The target is a histidine kinase/HSP90-like ATPase domain-containing protein from Bacillota.

Target sequence: MDELLSLRVALSPDVMTTVRLATGGLCSLVSLSYDDGEDCKVCVTESLLLLLRGGYASARVAFADGDELSVSVEGDGERGQGAGCEEDEIALALINALARGVVMERRDGAIAKITFTFGKQA

Starting minibinder sequence: NPSKKLSPSQQKYIEEIIERQIRRLERIRDELRANPGEGLEEKKERFLKLYKKGQKILDELFEFNFPDARKFEEELEKLYQEIVKLLSQ

Computed backbone of the complex, before any changes:
Amino acid sequence: MDELLSLRVALSPDVMTTVRLATGGLCSLVSLSYDDGEDCKVCVTESLLLLLRGGYASARVAFADGDELSVSVEGDGERGQGAGCEEDEIALALINALARGVVMERRDGAIAKITFTFGKQA
Amino acid sequence: NPSKKLSPSQQKYIEEIIERQIRRLERIRDELRANPGEGLEEKKERFLKLYKKGQKILDELFEFNFPDARKFEEELEKLYQEIVKLLSQ
């Protein structure tokens, strides 16, 4: 499994838009279907928003190529003031419905890392 | 928790996600109608994957008491029946 791209980003609306565009380009590069590429962008966006609501000011987004495309979104630096909310539950439900192999890691009761995969076209 | 509340912006966002799934299935149905017998195995594979995603989203919508969950369920079921019929021709 080879890392393709690793980004350290501020969790702001403009930067999230940039990450979404980069995700689209990377999904095309590794031959995800158009539909899976769109769903991957949703999953990355929801993961970033989930971390932002949890109190992170920045995140690391990493993409790895293997049997499937693996995506990791992890809170970066110290977690500020933030609490879980109802938006977290629907965000996780969407990620679970759209992606494969969804794993959450928690730190001090808050979600700190979300990982998931997407299958490539044959 | 069946009493969970979704904000109006969350409801709109989820509606867009479900409508996207519906359009993806409608595209498969329309392709099958336009080109009978072409690419059946590939289209079957696409259909099953997308339908499963739609059903997963629907299960979550019922968990959140989403107002139009039954409407989306009916739309998915209608498309399922149409596409299965077309794939068997």

All structures and binding effects here are model predictions, and experiments might show something different.

By the model's reckoning, the K5P variant is a weaker binder than the starting design. Lys5, in the binder's N-terminal loop, only grazes target Glu86, and proline finds no lasting contact. The neighbouring Lys4 comes to lie against Glu86 but loses its salt bridge to target Glu89, so the cost may arise from a stiffened loop that presents this lysine differently.

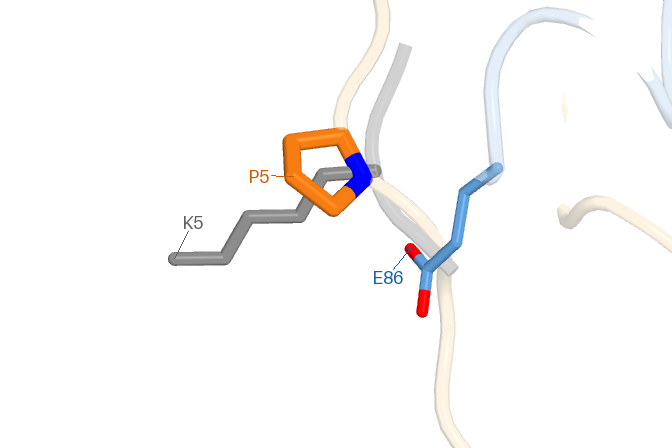
K5P beside target Glu86, with the old side chain in gray, the new one in orange and the target in blue. In every panel, a dashed line is a polar contact in that particular model; the text goes by what most predictions agree on, which may be fewer bonds.

Following R24P, predicted binding is greatly reduced. Arg24, in the binder's first helix, forms salt bridges with target Asp35 and Asp39 and a hydrogen bond to the Asp35 backbone. The proline variant cannot be placed on the target with confidence. Besides removing the charge, proline lacks a backbone amide hydrogen and probably disrupts the helix.

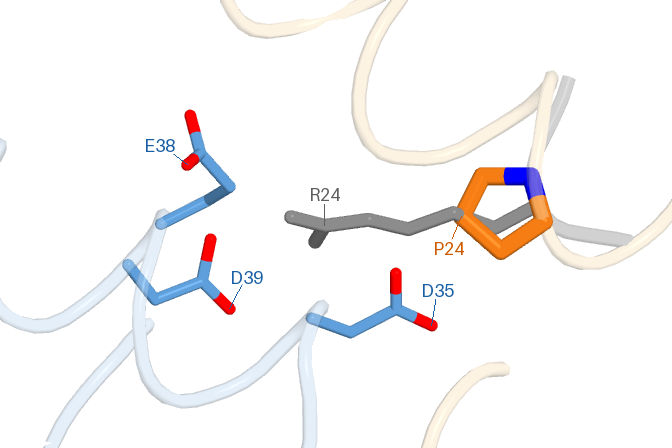
R24P laid onto the earlier design's pose, with target Asp35, Glu38 and Asp39.

For the F64K variant, the computed verdict is an impaired binder. Phe64, in the loop after the binder's second helix, rests against target Glu89 and Ile90, whereas lysine merely brushes Glu89 without forming a salt bridge. Despite the nearby acid, a broad nonpolar ring seems to suit this spot better than a flexible cation.

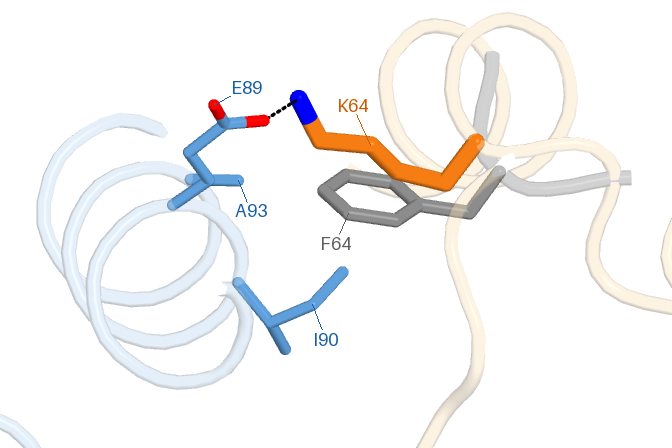
F64K with target Glu89, Ile90 and Ala93.

With R24K, modelled binding comes out weaker than for the best design so far, still the starting sequence. Lysine retains most of the arginine's contacts, including the salt bridge to target Asp39, but loses the one to Asp35. Arginine's wide guanidinium group may span these carboxylates more easily from this position.

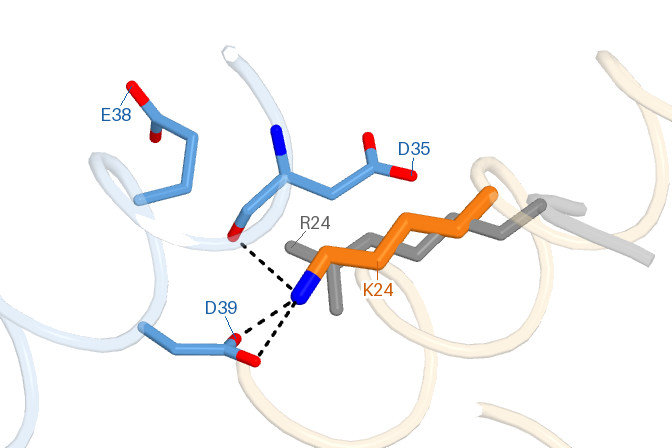
R24K with target Asp35, Glu38 and Asp39.

With R24E, the binder is predicted to hold the target less tightly. Its salt bridges from this position give way to a negative charge near target Asp35, a likely source of repulsion. The pose shifts, and farther along the helix binder Tyr13 loses its hydrogen bond to target Glu46, which pairs with binder Gln10 instead.

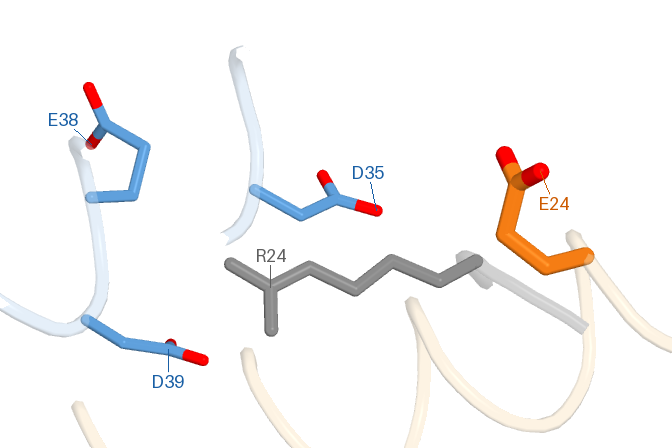
R24E with target Asp35, Glu38 and Asp39.

If K49S and K53Y are made together, binding is expected to be severely compromised. In the binder's second helix, Lys49 pairs with target Asp36, while Lys53 bridges target Asp36 and Asp39, lies against Leu98 and hydrogen-bonds to its backbone. The variant has no reliable pose. Withdrawing positive charge from this acidic patch is a plausible cause, though the mutations cannot be judged separately.

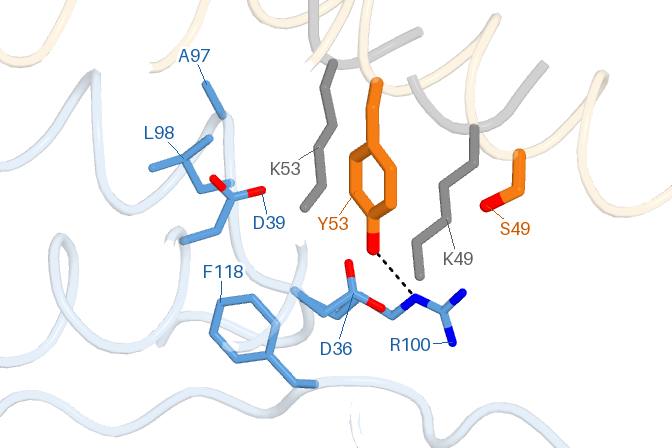
K49S and K53Y with target Asp36, Asp39, Leu98 and their neighbours.

The model rates the Y13H variant a much stronger binder than the best design so far, and the mutation is carried forward. Tyr13, in the binder's first helix, hydrogen-bonds to target Glu46 and presses against Glu46 and Leu94. Histidine keeps the hydrogen bond without that packing. Elsewhere, binder Ile17 meets target Leu94, binder Leu50 meets target Asp35, and binder Lys56 hydrogen-bonds to the backbone of target Asn96, although binder Ile14 leaves target Ile90. The smaller ring may let both helices settle more favorably while preserving the polar contact.

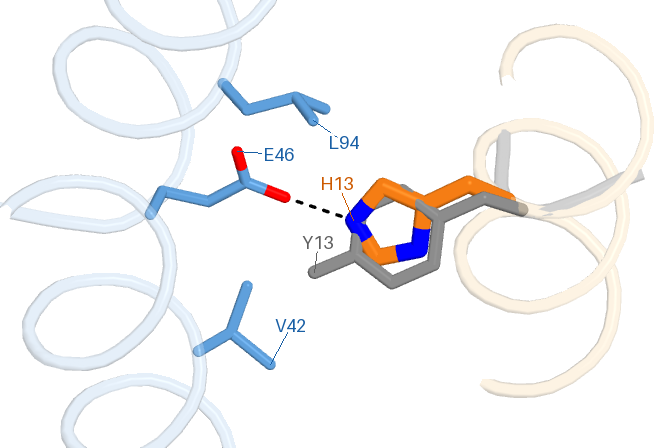
Y13H with target Val42, Glu46 and Leu94.

Following Q21K and R24V, predicted binding is enhanced, and both mutations join Y13H in the best design so far. Gln21, in the binder's first helix, has no stable partner, but lysine there forms salt bridges with target Asp35 and Asp39. Val24 gives up the arginine's hold on those same acids and only skims target Tyr34. Binder Ile14, Ile17 and Arg20 gain packing against target Leu94, Val42 and Tyr34, respectively. In effect the positive charge moves back one helical turn, which may seat the helix better, but neither mutation can be credited alone.

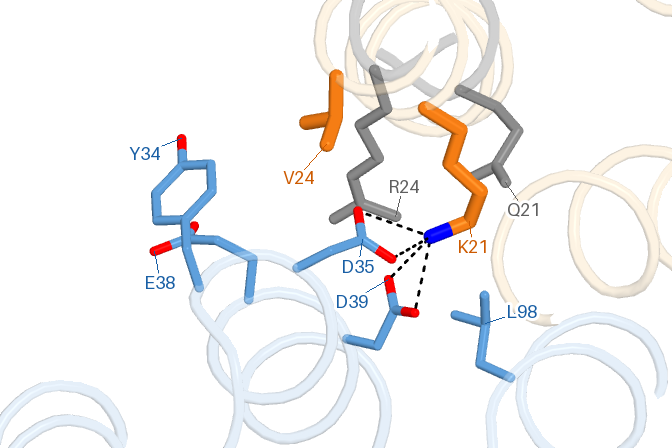
Q21K and R24V with target Tyr34, Asp35, Glu38 and Asp39.

The prediction for the L6H variant is an impaired binder. Leu6, in the binder's N-terminal loop, nestles against target Ile90, while the more polar histidine scarcely reaches Ile90 or Glu86. The pose shifts, and binder Arg20 loses its salt bridges to target Asp35 and Asp39. This small hydrophobic contact may therefore help position the whole first helix.

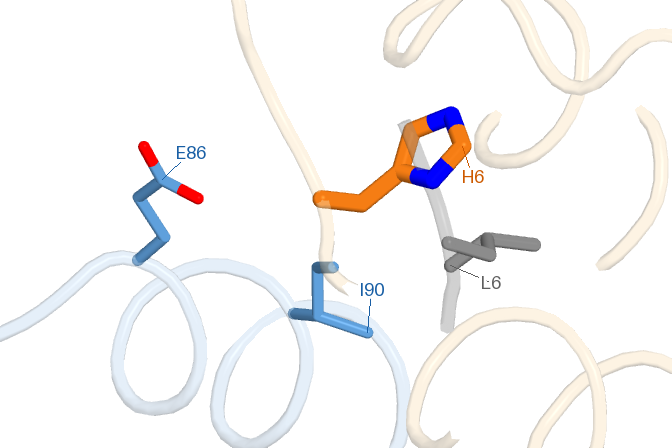
L6H with target Glu86 and Ile90.

With K53T, computed binding comes out weaker than for the best design so far. Threonine makes only glancing contact with target Asp39, Ala97 and Leu98. The lysine's salt bridges to target Asp36 and Asp39 disappear, as does its hydrogen bond to the Leu98 backbone. The site seems to call for both reach and a charged tip.

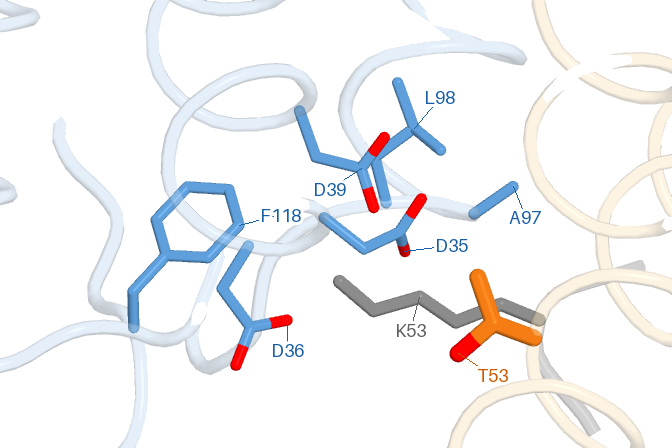
K53T with target Asp36, Asp39, Ala97, Leu98 and their neighbours.

With K53Y and E60L, the binder appears in the model to bind far less tightly. Tyrosine still lies against target Leu98 but makes none of the lysine's polar contacts. Also in the second helix, leucine keeps the contact of binder Glu60 with target Ala93 and adds target Leu94. Given K53T, losing the lysine probably contributes, though the share due to each mutation is unknown.

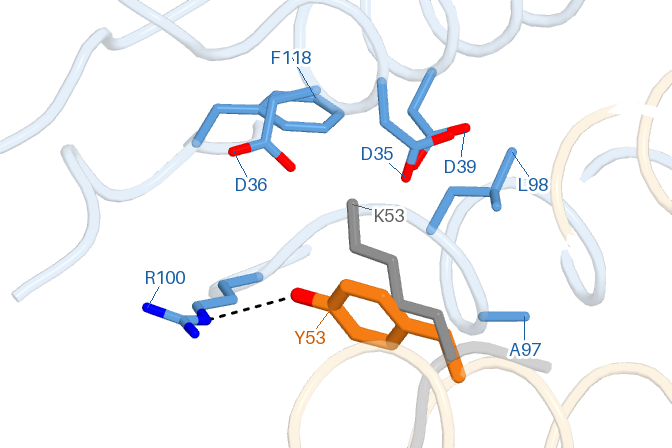
K53Y with target Asp36, Asp39, Leu98 and surrounding residues.

If I57V is made, binding is expected to be essentially untouched, and the best design so far keeps isoleucine. Ile57, in the binder's second helix, covers target Ala97 and Leu98. Valine, one carbon smaller, retains Ala97 alone, but binder Ile17 now reaches Leu98 and may make up the difference.

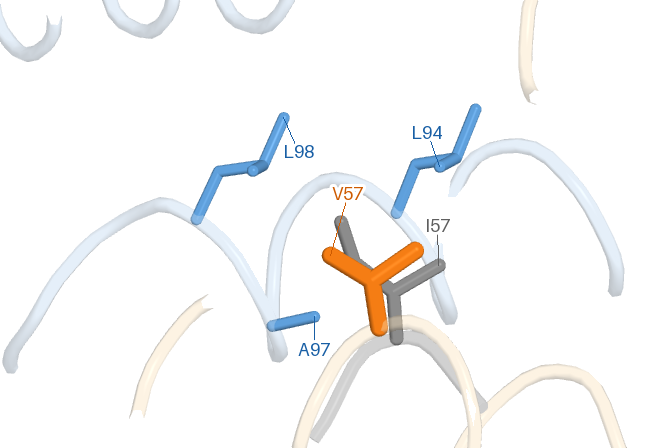
I57V with target Leu94, Ala97 and Leu98.

By the model's estimate, the I17K variant is a much weaker binder than the best design so far. Ile17, in the binder's first helix, sits against the nonpolar side chains of target Val42 and Leu94. Lysine instead lies by target Asp35 and forms a salt bridge with Asp39, and the binder adopts a different pose. A new ion pair seems poor compensation for a hydrophobic anchor.

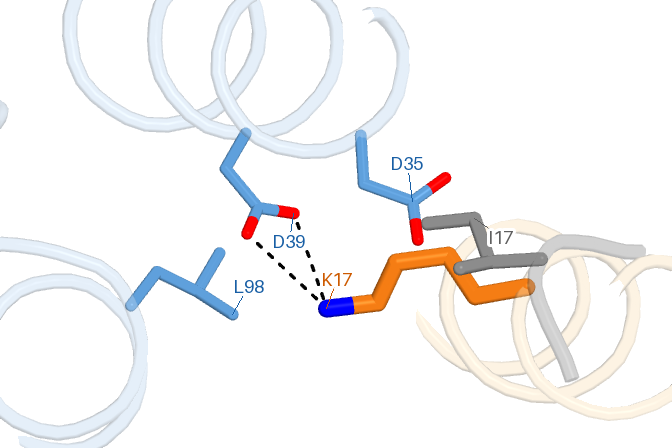
I17K with target Asp35, Asp39 and Leu98, the old binder laid onto the new pose.

Following K21R and E60I, predicted binding is about the same, and neither mutation is kept. Arg21 holds target Asp39 but loses the lysine's salt bridge to Asp35, while Ile60 extends the contact at target Ala93 to Ile90 and Leu94. Binder Arg20 loses its packing on target Tyr34 and Glu38, and binder Arg46 replaces it in pairing with Asp35. These gains and losses may simply cancel.

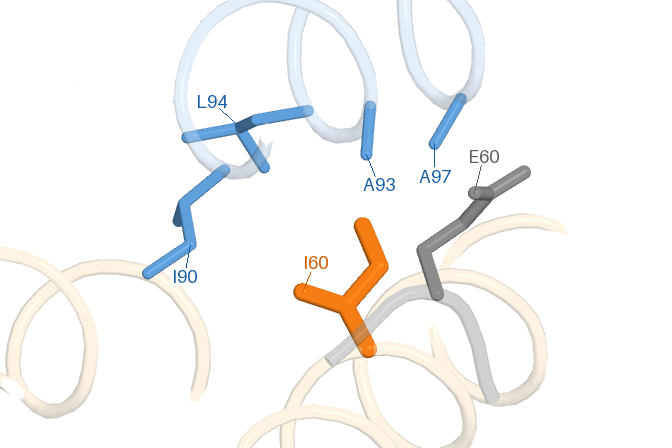
E60I with target Ile90, Ala93, Leu94 and Ala97, the old binder laid onto the new pose.

For the variant carrying K4L and R20L, the modelled verdict is a severely impaired binder. Leu4, in the binder's N-terminal loop, rests on target Glu86 and Glu89 but lacks the lysine's salt bridge to Glu89. Leu20, in its first helix, stays against target Tyr34 and Glu38 but lacks the arginine's salt bridges to Asp35 and Asp39. Since packing survives at both sites, lost charge is the likely cause of the combined effect.

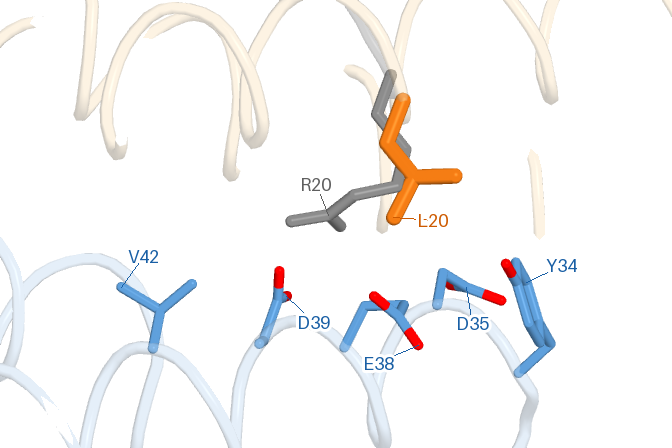
R20L with target Tyr34, Asp35, Glu38, Asp39 and Val42.

With K4P, predicted binding comes out weaker than for the best design so far. Binder Lys4 leans on target Glu86 and pairs with Glu89, whereas proline hardly meets Glu86. As with K5P, a proline in this loop costs the Glu89 salt bridge, and both that loss and the constrained backbone may matter.

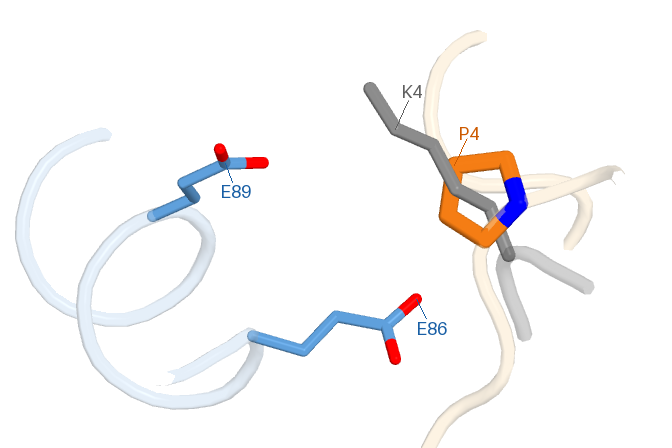
K4P with target Glu86 and Glu89.

With R20V, the binder is computed to grip the target less tightly. Valine maintains neither the arginine's packing on target Tyr34 and Glu38 nor its salt bridges to Asp35 and Asp39, and binder Lys21 also loses its pairing with Asp35. This single mutation suggests that Arg20 matters in its own right, probably through both length and charge.

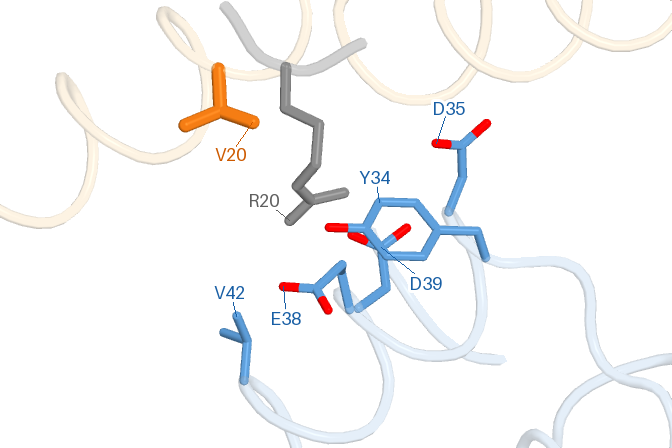
R20V with target Tyr34, Asp35, Glu38, Asp39 and Val42.

If V24K and E60S are made, binding is expected to stay much as it is, and the pair is not adopted. Unlike valine, binder Lys24 forms salt bridges with target Asp35 and Glu38, but binder Arg20 loses its own to Asp35. Ser60 trades the glutamate's packing on target Ala93 for faint contact with Ile90 and Ala93. Another cation may only compete for acids already engaged, or the mutations may offset each other.

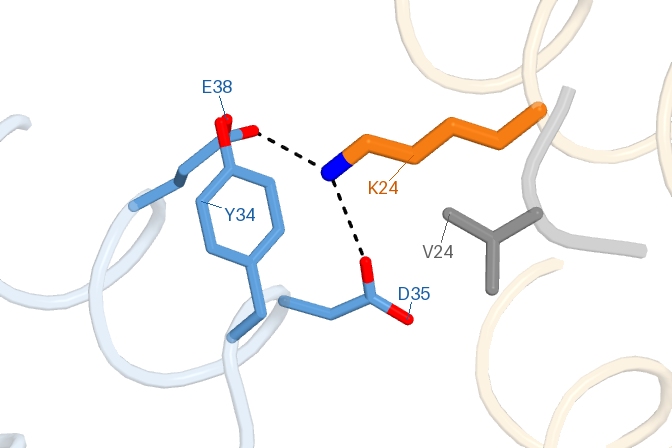
V24K with target Tyr34, Asp35 and Glu38.

The best design overall carries Y13H, Q21K and R24V. It is predicted to bind far better than the starting design, with a confidently modelled interface.

Final sequence: NPSKKLSPSQQKHIEEIIERKIRVLERIRDELRANPGEGLEEKKERFLKLYKKGQKILDELFEFNFPDARKFEEELEKLYQEIVKLLSQ

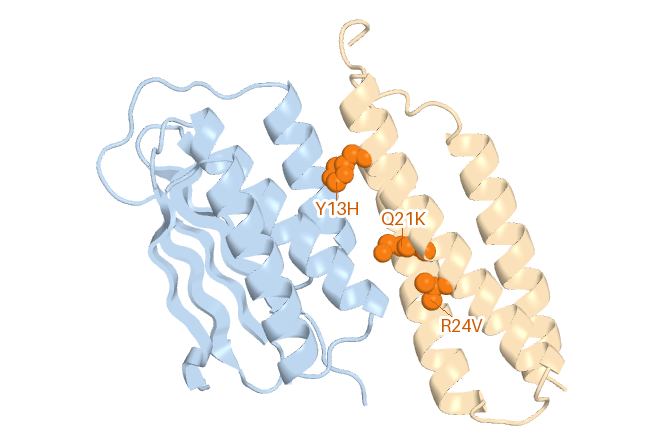
The whole final complex, with the target in pale blue, the binder in pale orange and the side chains that differ from the start as orange spheres.

The predictions favor a binder that meets the target's acidic patch of Asp35, Asp36 and Asp39 with long, positively charged side chains: Arg20 and Lys21 from the first helix, and Lys49 and Lys53 from the second. Placement seems to count for more than total charge. Beside this patch, target Val42, Leu94, Ala97 and Leu98 are matched by aliphatic residues at binder positions 14, 17 and 57, with valine tolerated at 57. At binder position 13, histidine is strongly preferred to tyrosine as the partner for target Glu46. In the binder's loops, the model favors Lys4 for target Glu89, and the nonpolar Leu6 and Phe64 for target Ile90. Binder position 60 looks more permissive, though it is changed only alongside other mutations.

The same predictions argue against proline in the first helix or N-terminal loop, an acidic residue facing target Asp35, uncharged replacements for binder Arg20 or Lys53, and polar or charged side chains in place of binder Leu6, Ile17 or Phe64, even where a target acid lies close by.